The starting design is a 75-residue minibinder that rests its first and third helices against a bacterial ABM domain-containing protein, with its second helix also reaching the surface.

Target sequence: MAYEIPIYRFRKDVSHEAARRMMETLNDFLRTAPGFKERRTYHDVKQDVWIDVVEWNSMAEAIRGMEDFAKAPAFTEFLALVDPDFNLMHHGELVQTFTGPPAV

Starting binder: QSAYDRFFDFLVKNRGKLKDIVRYLAGNDDDDDDFDLDDYDVINAIIRQIADYFSEESGFDEDTVAFLLKYVLSQ

A model of the two together, with the target as the first chain:
């Protein structure tokens, strides 16, 4: 399992509606990407930072998905909205999962 | 294949050299591969220098090139 972890901020003039539509556009691209499994999106409201954790079946599929995304119209839309000086990408493989007790 | 797609493919093909350039500009010439400054501001400044060069050579705007560089170098 491979994980893609983009960390980004939108430009200051980006409305909440534009950000929400961009999230759906990203989901639409991922929905048919080979090897895509799950996207979890987190928002640090205080610092206005977005964090995605995208699970892929393999690192090779994650890399192919990244390259395909860079050539898709959705990427051009994303570039227009994202702060060009506050974005970064990490990739990782799962090392461990530690689960808390089930809720009753 | 569009000019944008060819430029992106060029960056991917040269990812290793671009990583070496960033490492050199950051002043990290010891063997621990970690940048001495764990500060995104330093890395962003270096990426902007490289993006300015490639923006003038490619015709794509500097913000686009800076983002593509970070995107490619994250691999």
């Amino acid at each position: 399992m491979a994980y893609e972890i983009p960390i980004y901020r939108f430009r200051k003039d980006v409305s909440h509606e534009a950000a929400r539509r961009m999230m759906e556009t990203l989901n639409d691209f991922l929905r048919t990407a080979p090897g895509f499994k799950e996207r979890r999106t987190y928002h640090d409201v205080k610092q206005d930072v977005w964090i995605d954790v995208v699970e892929w079946n393999s690192m090779a599929e994650a890399i192919r998905g990244m390259e395909d995304f860079a050539k898709a119209p959705a990427f051009t839309e994303f570039l227009a909205l994202v702060d060009p000086d506050f974005n970064l990408m990490h990739h990782g493989e799962l090392v461990q999962t530690f689960t808390g007790p089930p809720a009753v | 294949q569009s000019a944008y797609d060819r430029f992106f493919d060029f960056l991917v093909k040269n990812r290793g050299k671009l990583k070496d350039i960033v490492r050199y500009l950051a002043g990290n010439d010891d063997d621990d591969d970690d940048f001495d400054l764990d500060d995104y501001d330093v890395i962003n400044a270096i990426i902007r220098q490289i993006a300015d060069y490639f923006s003038e050579e490619s015709g794509f705007d500097e913000d686009t090139v800076a983002f593509l560089l970070k995107y490619v170098l994250s691999q």

On the binder's third helix, F67, L68 and Y71 meet a hydrophobic patch that includes target M66, F75, F78, L79 and M89. On the first helix, F8 lies against target E67, A70 and K71, while D9 forms a salt bridge with that same lysine. Every structure here is computed, and every binding outcome is inferred from those models without any measurement.

Edits are always to the binder, and each mutant is compared with the baseline, the best design so far.

## Isoleucine at 8

What happens with F to I at position 8? Predicted affinity increases sharply, and this mutant becomes the baseline. Isoleucine keeps the packing against target A70 and K71 but lets go of E67, which binder V12 picks up. Binder Y40 and T64 also reach target H90 and L79, although a few other contacts lapse. The smaller side chain may let the helices settle more comfortably.

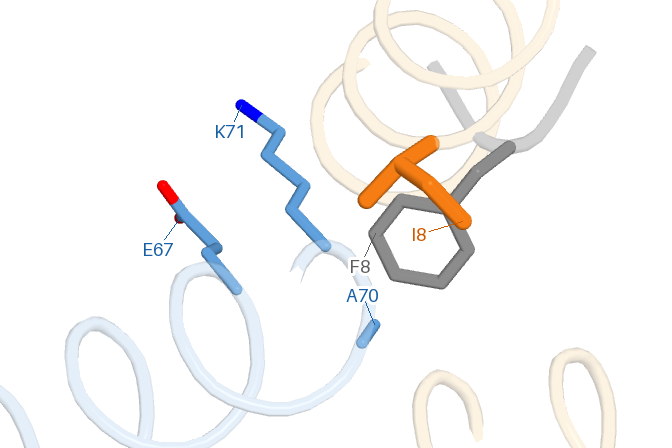
F to I at position 8 beside target E67, A70 and K71, with the old side chain gray, the new one orange and target residues blue. These views use one predicted model apiece and draw its polar contacts as dashes; only those that persist from model to model count as bonds in the text.

## Two tryptophans and a leucine

How about I to W at position 8, R to W at position 48 and V to L at position 72? The predicted effect is strongly negative. The original residues touch target A70 and K71, the P84 backbone, and M66, respectively. The mutant has no reliable placement on the target. Added bulk is a plausible cause, but the edits cannot be separated here.

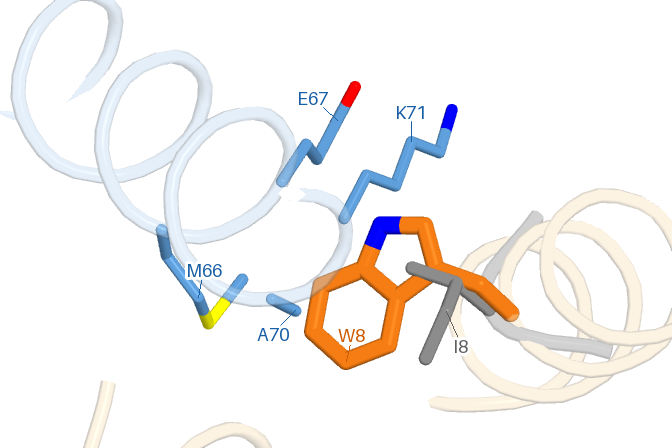
I to W at position 8, overlaid on the earlier pose near target M66, E67, A70 and K71.

## Arginine at 71

What does Y to R at position 71 do? It is predicted to weaken binding greatly. The tyrosine hydrogen-bonds to target E4 and nestles among M66, F69, F75 and M89, whereas arginine retains only the methionines. A flexible, charged side chain is probably a poor substitute for a ring in such oily surroundings.

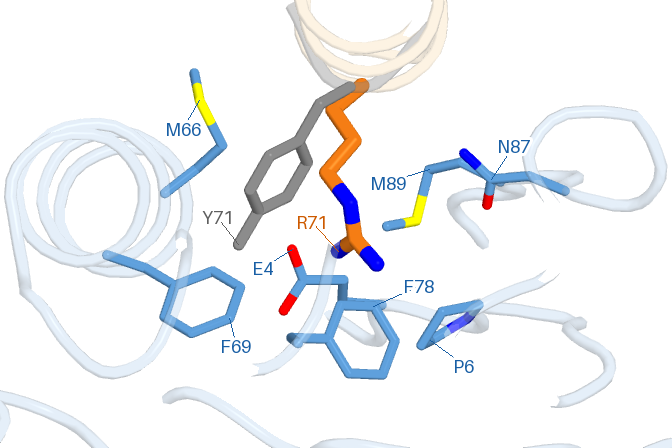
Y to R at position 71 among target E4, M66, F69 and M89.

## Edits at 12, 67 and 74

What comes of V to Y at position 12, F to E at position 67 and S to L at position 74? Predicted affinity decreases steeply, and no convincing complex emerges. In the baseline, V12 touches target E67, S74 hydrogen-bonds to target H91, and F67 sits against target F75, F78 and L79. Putting a charge into that hydrophobic patch is a likely problem, though either companion edit could contribute.

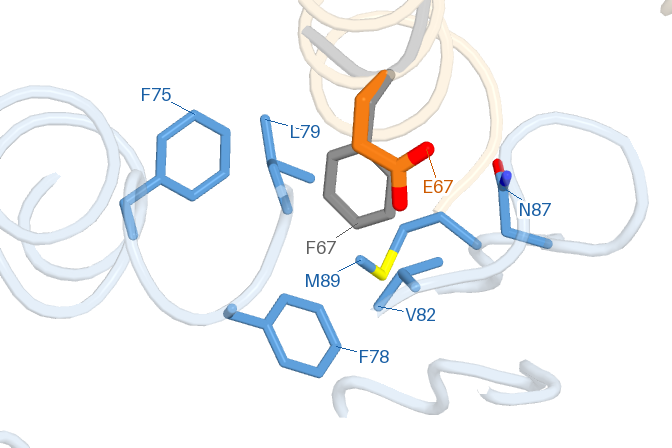
F to E at position 67, overlaid on the earlier pose near target F75, F78, L79 and M89.

## Edits at 9, 15 and 48

How does the binder respond to D to R at position 9, R to K at position 15 and R to Q at position 48? Binding is predicted to weaken substantially, and the pose becomes uncertain. Beforehand, D9 pairs with target K71, R15 grazes target I63, and R48 bonds to the target's P84 backbone. Reversing the charge beside K71 could turn attraction into repulsion, but this mutant does not isolate that effect.

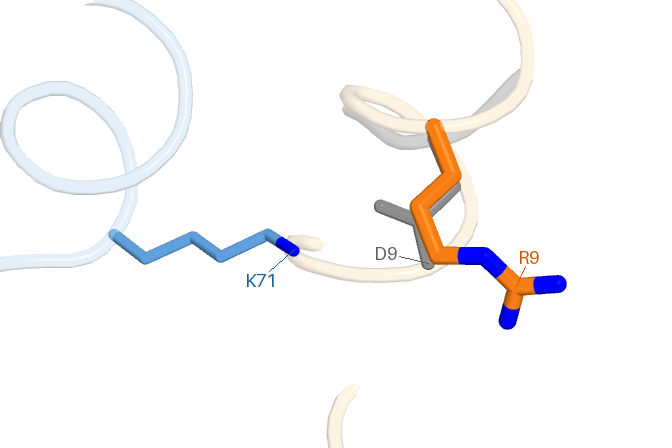
D to R at position 9, overlaid on the earlier pose beside target K71.

## Glutamate at 63

What follows from D to E at position 63? The predicted effect is negative. Glutamate stays against target P84 and gains a salt bridge with R11, but binder K70 loses its bond to the target's N87 backbone and Y71 stops packing against target E4. The new charge pair may come at the expense of fit farther along the helix.

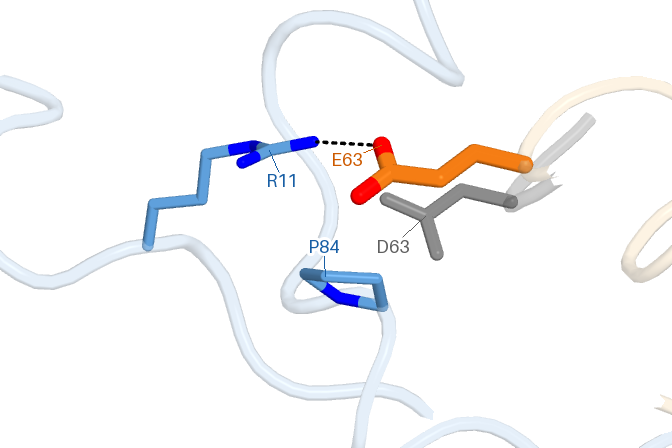
D to E at position 63 with target R11 and P84.

## Lysine at 72

Where does V to K at position 72 lead? Predicted affinity decreases markedly, leaving no trustworthy pose to inspect. The valine leans on target M66, and a charged lysine presumably suits that nonpolar neighbor much less well.

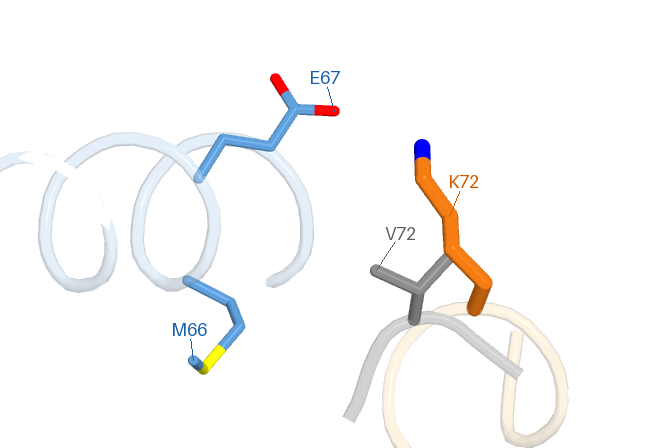
V to K at position 72 near target M66 and E67.

## Methionine at 75

What about Q to M at position 75, the binder's last residue? This edit is predicted to strengthen binding and joins I8 in the baseline. Glutamine touches target I63 and H91, while methionine lies along I63, M66 and E67, a largely nonpolar surface that likely favors it. Nearby, binder Y71 trades its hydrogen bond to target E4 for one to the M66 backbone.

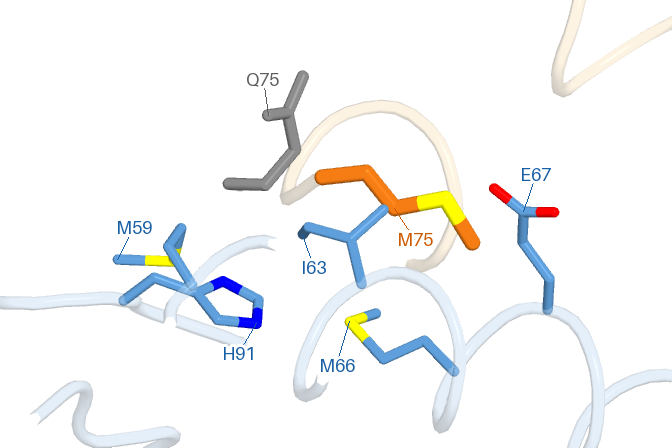
Q to M at position 75 with target M59, I63, M66, E67 and H91.

## Phenylalanine at 71

How does Y to F at position 71 fare? Predicted affinity decreases. The ring still meets target M66, F69 and M89, but without a hydroxyl it cannot bond to the M66 backbone. Binder K70 also loses its bond to the target's N87 backbone. Tyrosine's polar tip appears to add something beyond the packing of its ring.

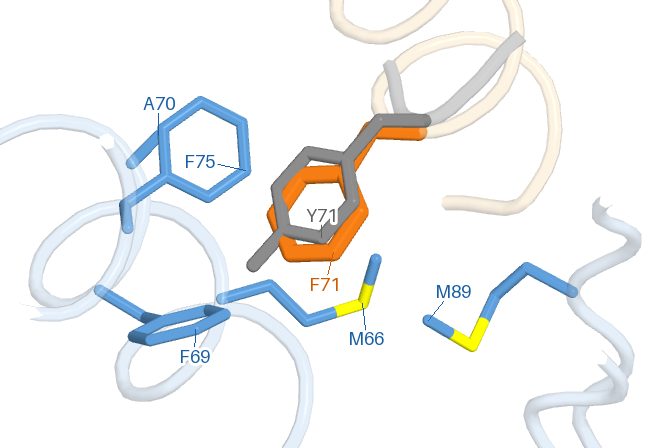
Y to F at position 71 among target M66, F69, A70, F75 and M89.

## Proline at 68

What is the result of L to P at position 68? The predicted effect is large and negative. Both residues touch target F75, yet with proline, binder Y4 loses its bond to the target's A70 backbone and I8 parts from target K71. Proline lacks the backbone hydrogen that a helix needs, so it may distort the third helix and shift the first.

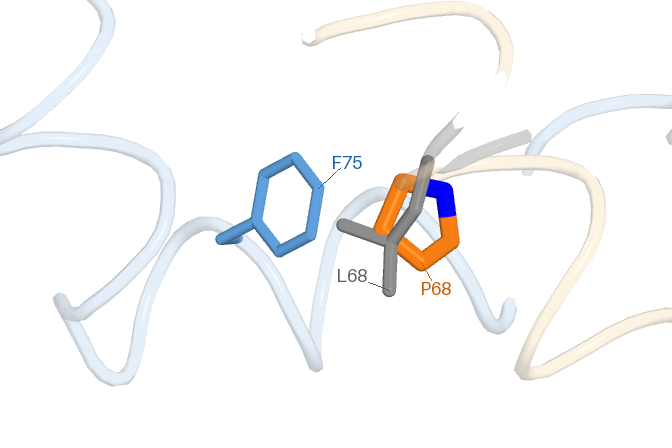
L to P at position 68 beside target F75.

## Lysine at 67

What does F to K at position 67 bring? It is predicted to weaken binding severely, with no dependable pose. The phenylalanine fits among target F75, F78, L79, V82 and N87. Together with the earlier mutant carrying glutamate here, this suggests that the mostly hydrophobic pocket disfavors charge of either sign.

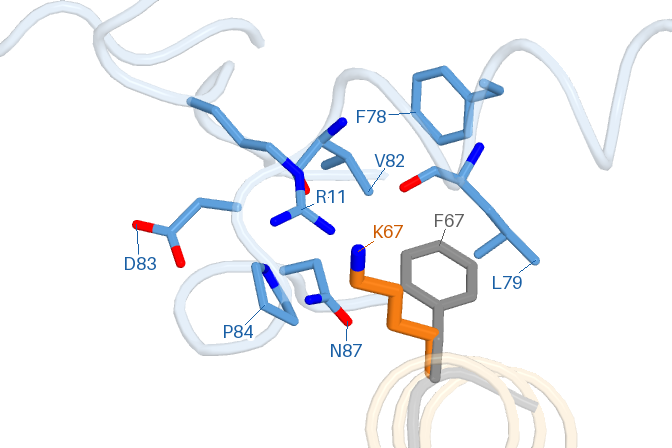
F to K at position 67, overlaid on the earlier pose near target F78, L79, V82 and N87.

## Phenylalanine at 74

How does S to F at position 74 play out? Predicted affinity decreases. Like serine, phenylalanine touches target M89 and bonds to H91 through its own backbone. Binder Y40 gains a bond to the target's N87 backbone, but Y71 loses contact with target M89, perhaps because the new ring crowds it.

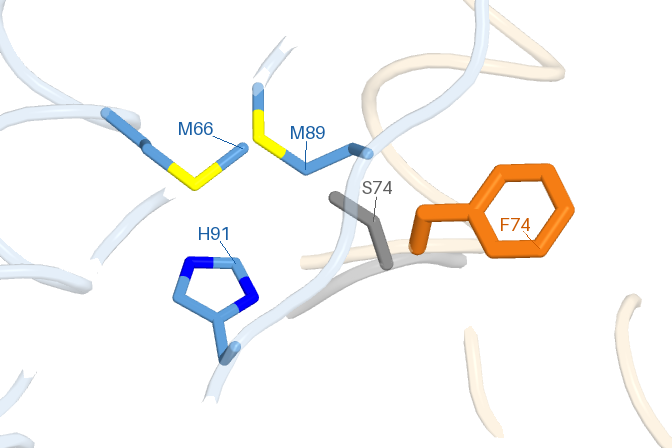
S to F at position 74 near target M66, M89 and H91.

## Isoleucine at 74

And S to I at position 74? Here the predicted effect is strongly negative. Isoleucine reaches target M66 as well as M89, but the backbone bond to H91 disappears, as does the bond from binder K70 to the target's N87 backbone. A side chain that branches close to the helix may push it away from this target strand.

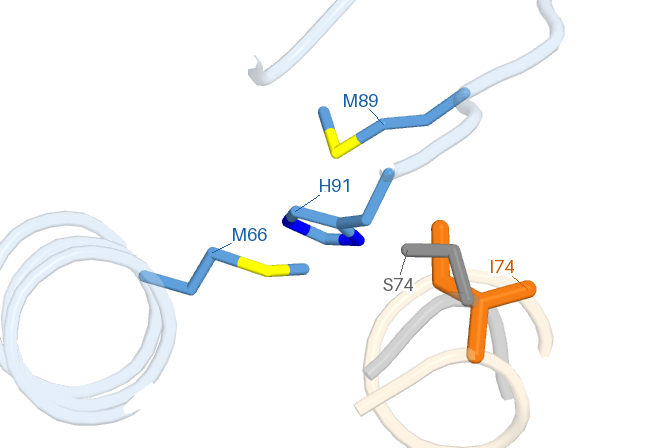
S to I at position 74 near target M66, M89 and H91.

## Isoleucine at 71

What changes with Y to I at position 71? Binding is predicted to weaken by a wide margin. Isoleucine holds on to target M66 and F75 but gives up F69, M89 and the hydrogen bond to the M66 backbone. Since phenylalanine costs less, the reach and flat shape of a ring seem to matter beyond hydrophobicity alone.

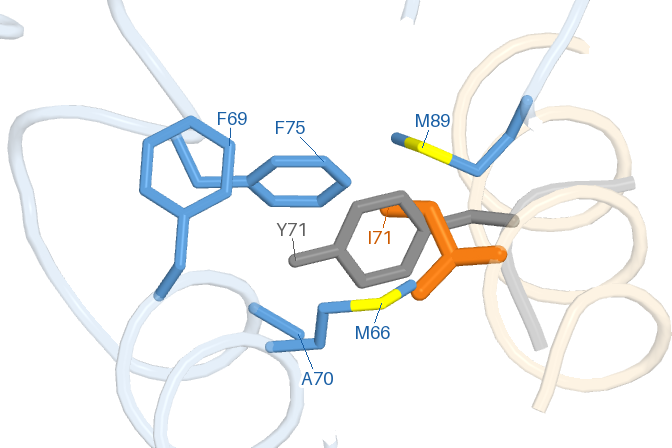
Y to I at position 71 among target M66, F69, F75 and M89.

## Edits at 48, 70 and 74

What if R to K at position 48 comes with K to I at position 70 and S to H at position 74? Predicted affinity decreases drastically, and the binder cannot be placed with confidence. The original residues make a salt bridge to target D85 and hydrogen bonds to N87 and H91, respectively. Disturbing this polar edge may be the cause, though no single edit can take the blame.

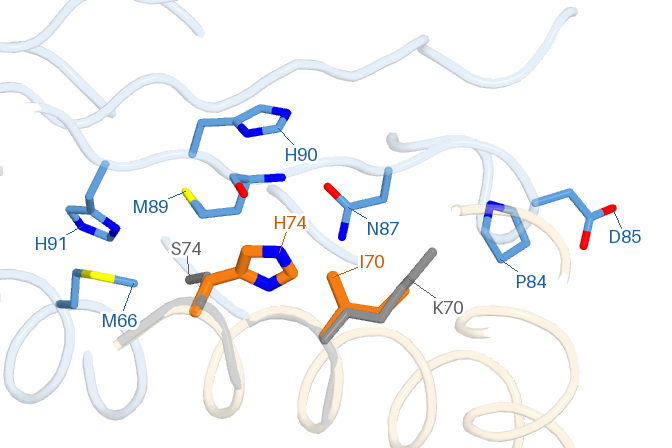
S to H at position 74 and K to I at position 70, with target N87, M89 and H91.

## Tryptophan at 8

What does I to W at position 8 do alone? Its predicted effect is negative. Tryptophan still touches target A70 and K71, but binder D5 loses target K71, V12 loses target E67, and Y71 loses target F69. As with the original phenylalanine, a large ring may hold the first helix away from the surface.

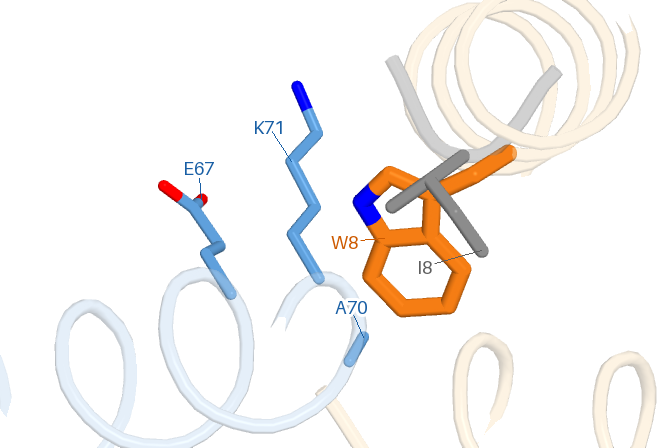
I to W at position 8 beside target E67, A70 and K71.

## Glutamine at 9

How does D to Q at position 9 turn out? Predicted affinity decreases sharply. The salt bridge to target K71 gives way to a glancing contact, and binder I8 also stops packing against that lysine. The negative charge probably helps hold K71 where the isoleucine can reach it.

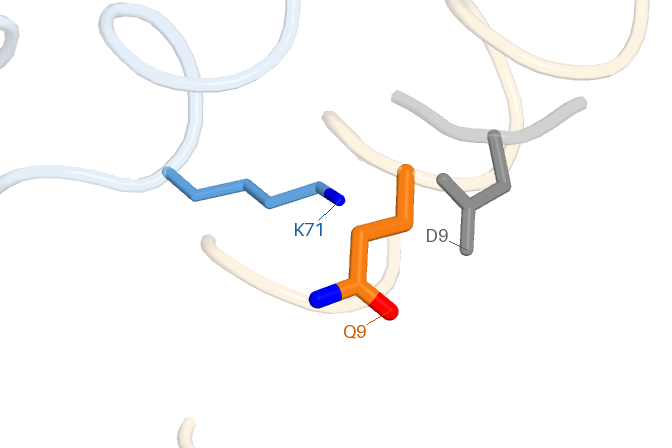
D to Q at position 9 beside target K71.

## Arginine at 4

What is the effect of Y to R at position 4? It is predicted to weaken binding. Tyrosine bonds to the target's A70 backbone, whereas arginine bonds to the backbones of K71 and A72 and to T76. These contacts look reasonable and do not explain the decline.

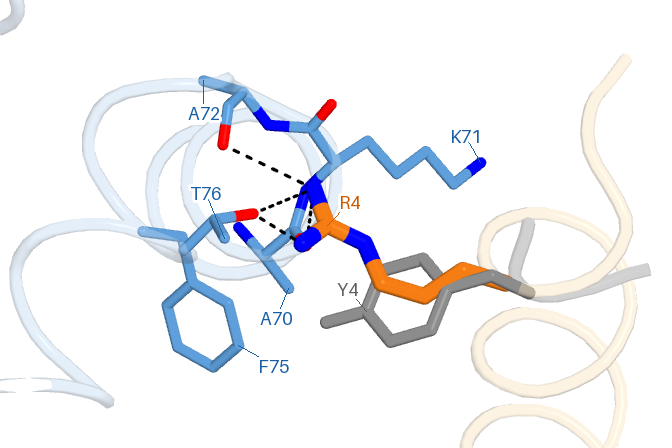
Y to R at position 4 with target A70, K71, A72 and T76.

## Edits at 4, 64 and 72

What happens with Y to W at position 4, T to H at position 64 and V to F at position 72? Predicted affinity increases, and all three edits enter the baseline. W4 keeps the bond to the target's A70 backbone and adds packing against F75. Where T64 only brushes target L79, H64 rests on F75, T76 and L79. F72 meets target M66, while V72 has no consistent partner in the preceding baseline. Wider coverage of the hydrophobic patch may outweigh losses such as the bond from binder Y71 to the target's M66 backbone, but the credit belongs to the set.

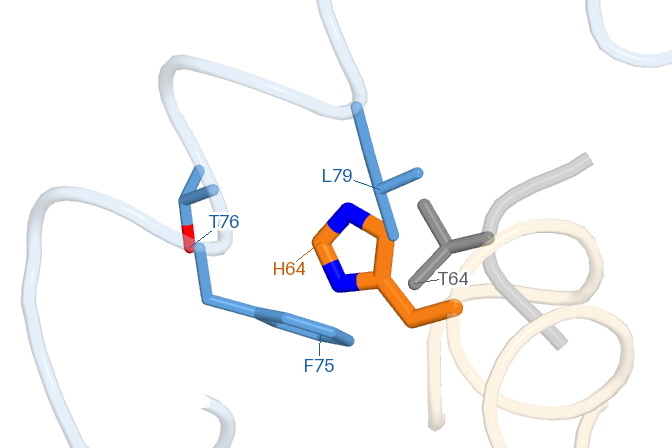
T to H at position 64 with target F75, T76 and L79.

## The resulting design

The best design overall carries W4, I8, H64, F72 and M75. Its predicted binding is much stronger than that of the start, and its interface is modelled with confidence.

Final binder: QSAWDRFIDFLVKNRGKLKDIVRYLAGNDDDDDDFDLDDYDVINAIIRQIADYFSEESGFDEDHVAFLLKYFLSM

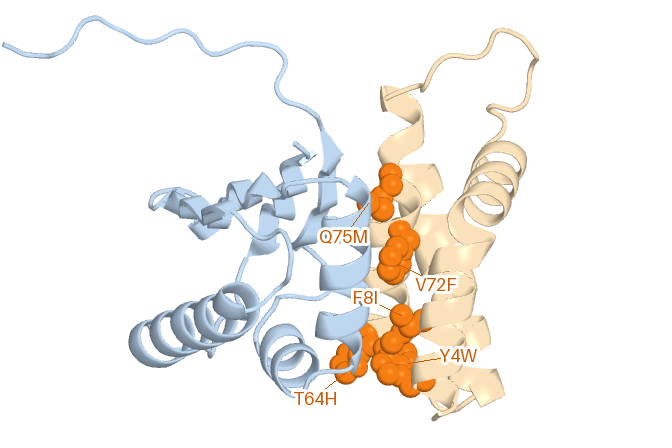
The whole final complex, with the target pale blue, the binder pale orange and side chains that differ from the start as orange spheres.

## What this target wants

The predictions favor an aromatic core on the binder's third helix: F67 against target F75, F78 and L79, and Y71 against target M66 and M89. Tyrosine beats every alternative tried at 71, although its hydrogen-bond partners shift between models. Around that core, they favor a compact hydrophobic residue at binder position 8, methionine at 75, and W4, H64 and F72 as a group.

At the edges, the models prefer aspartate at binder position 9 to pair with target K71, aspartate over glutamate at 63, and a small serine at 74 beside target H91. They argue against positive charge at binder positions 67, 71 and 72, arginine at 4, large rings at 8, bulk at 74 and proline at 68. An added salt bridge or hydrogen bond does not by itself raise predicted affinity, so each new contact is best judged alongside what happens to its neighbors.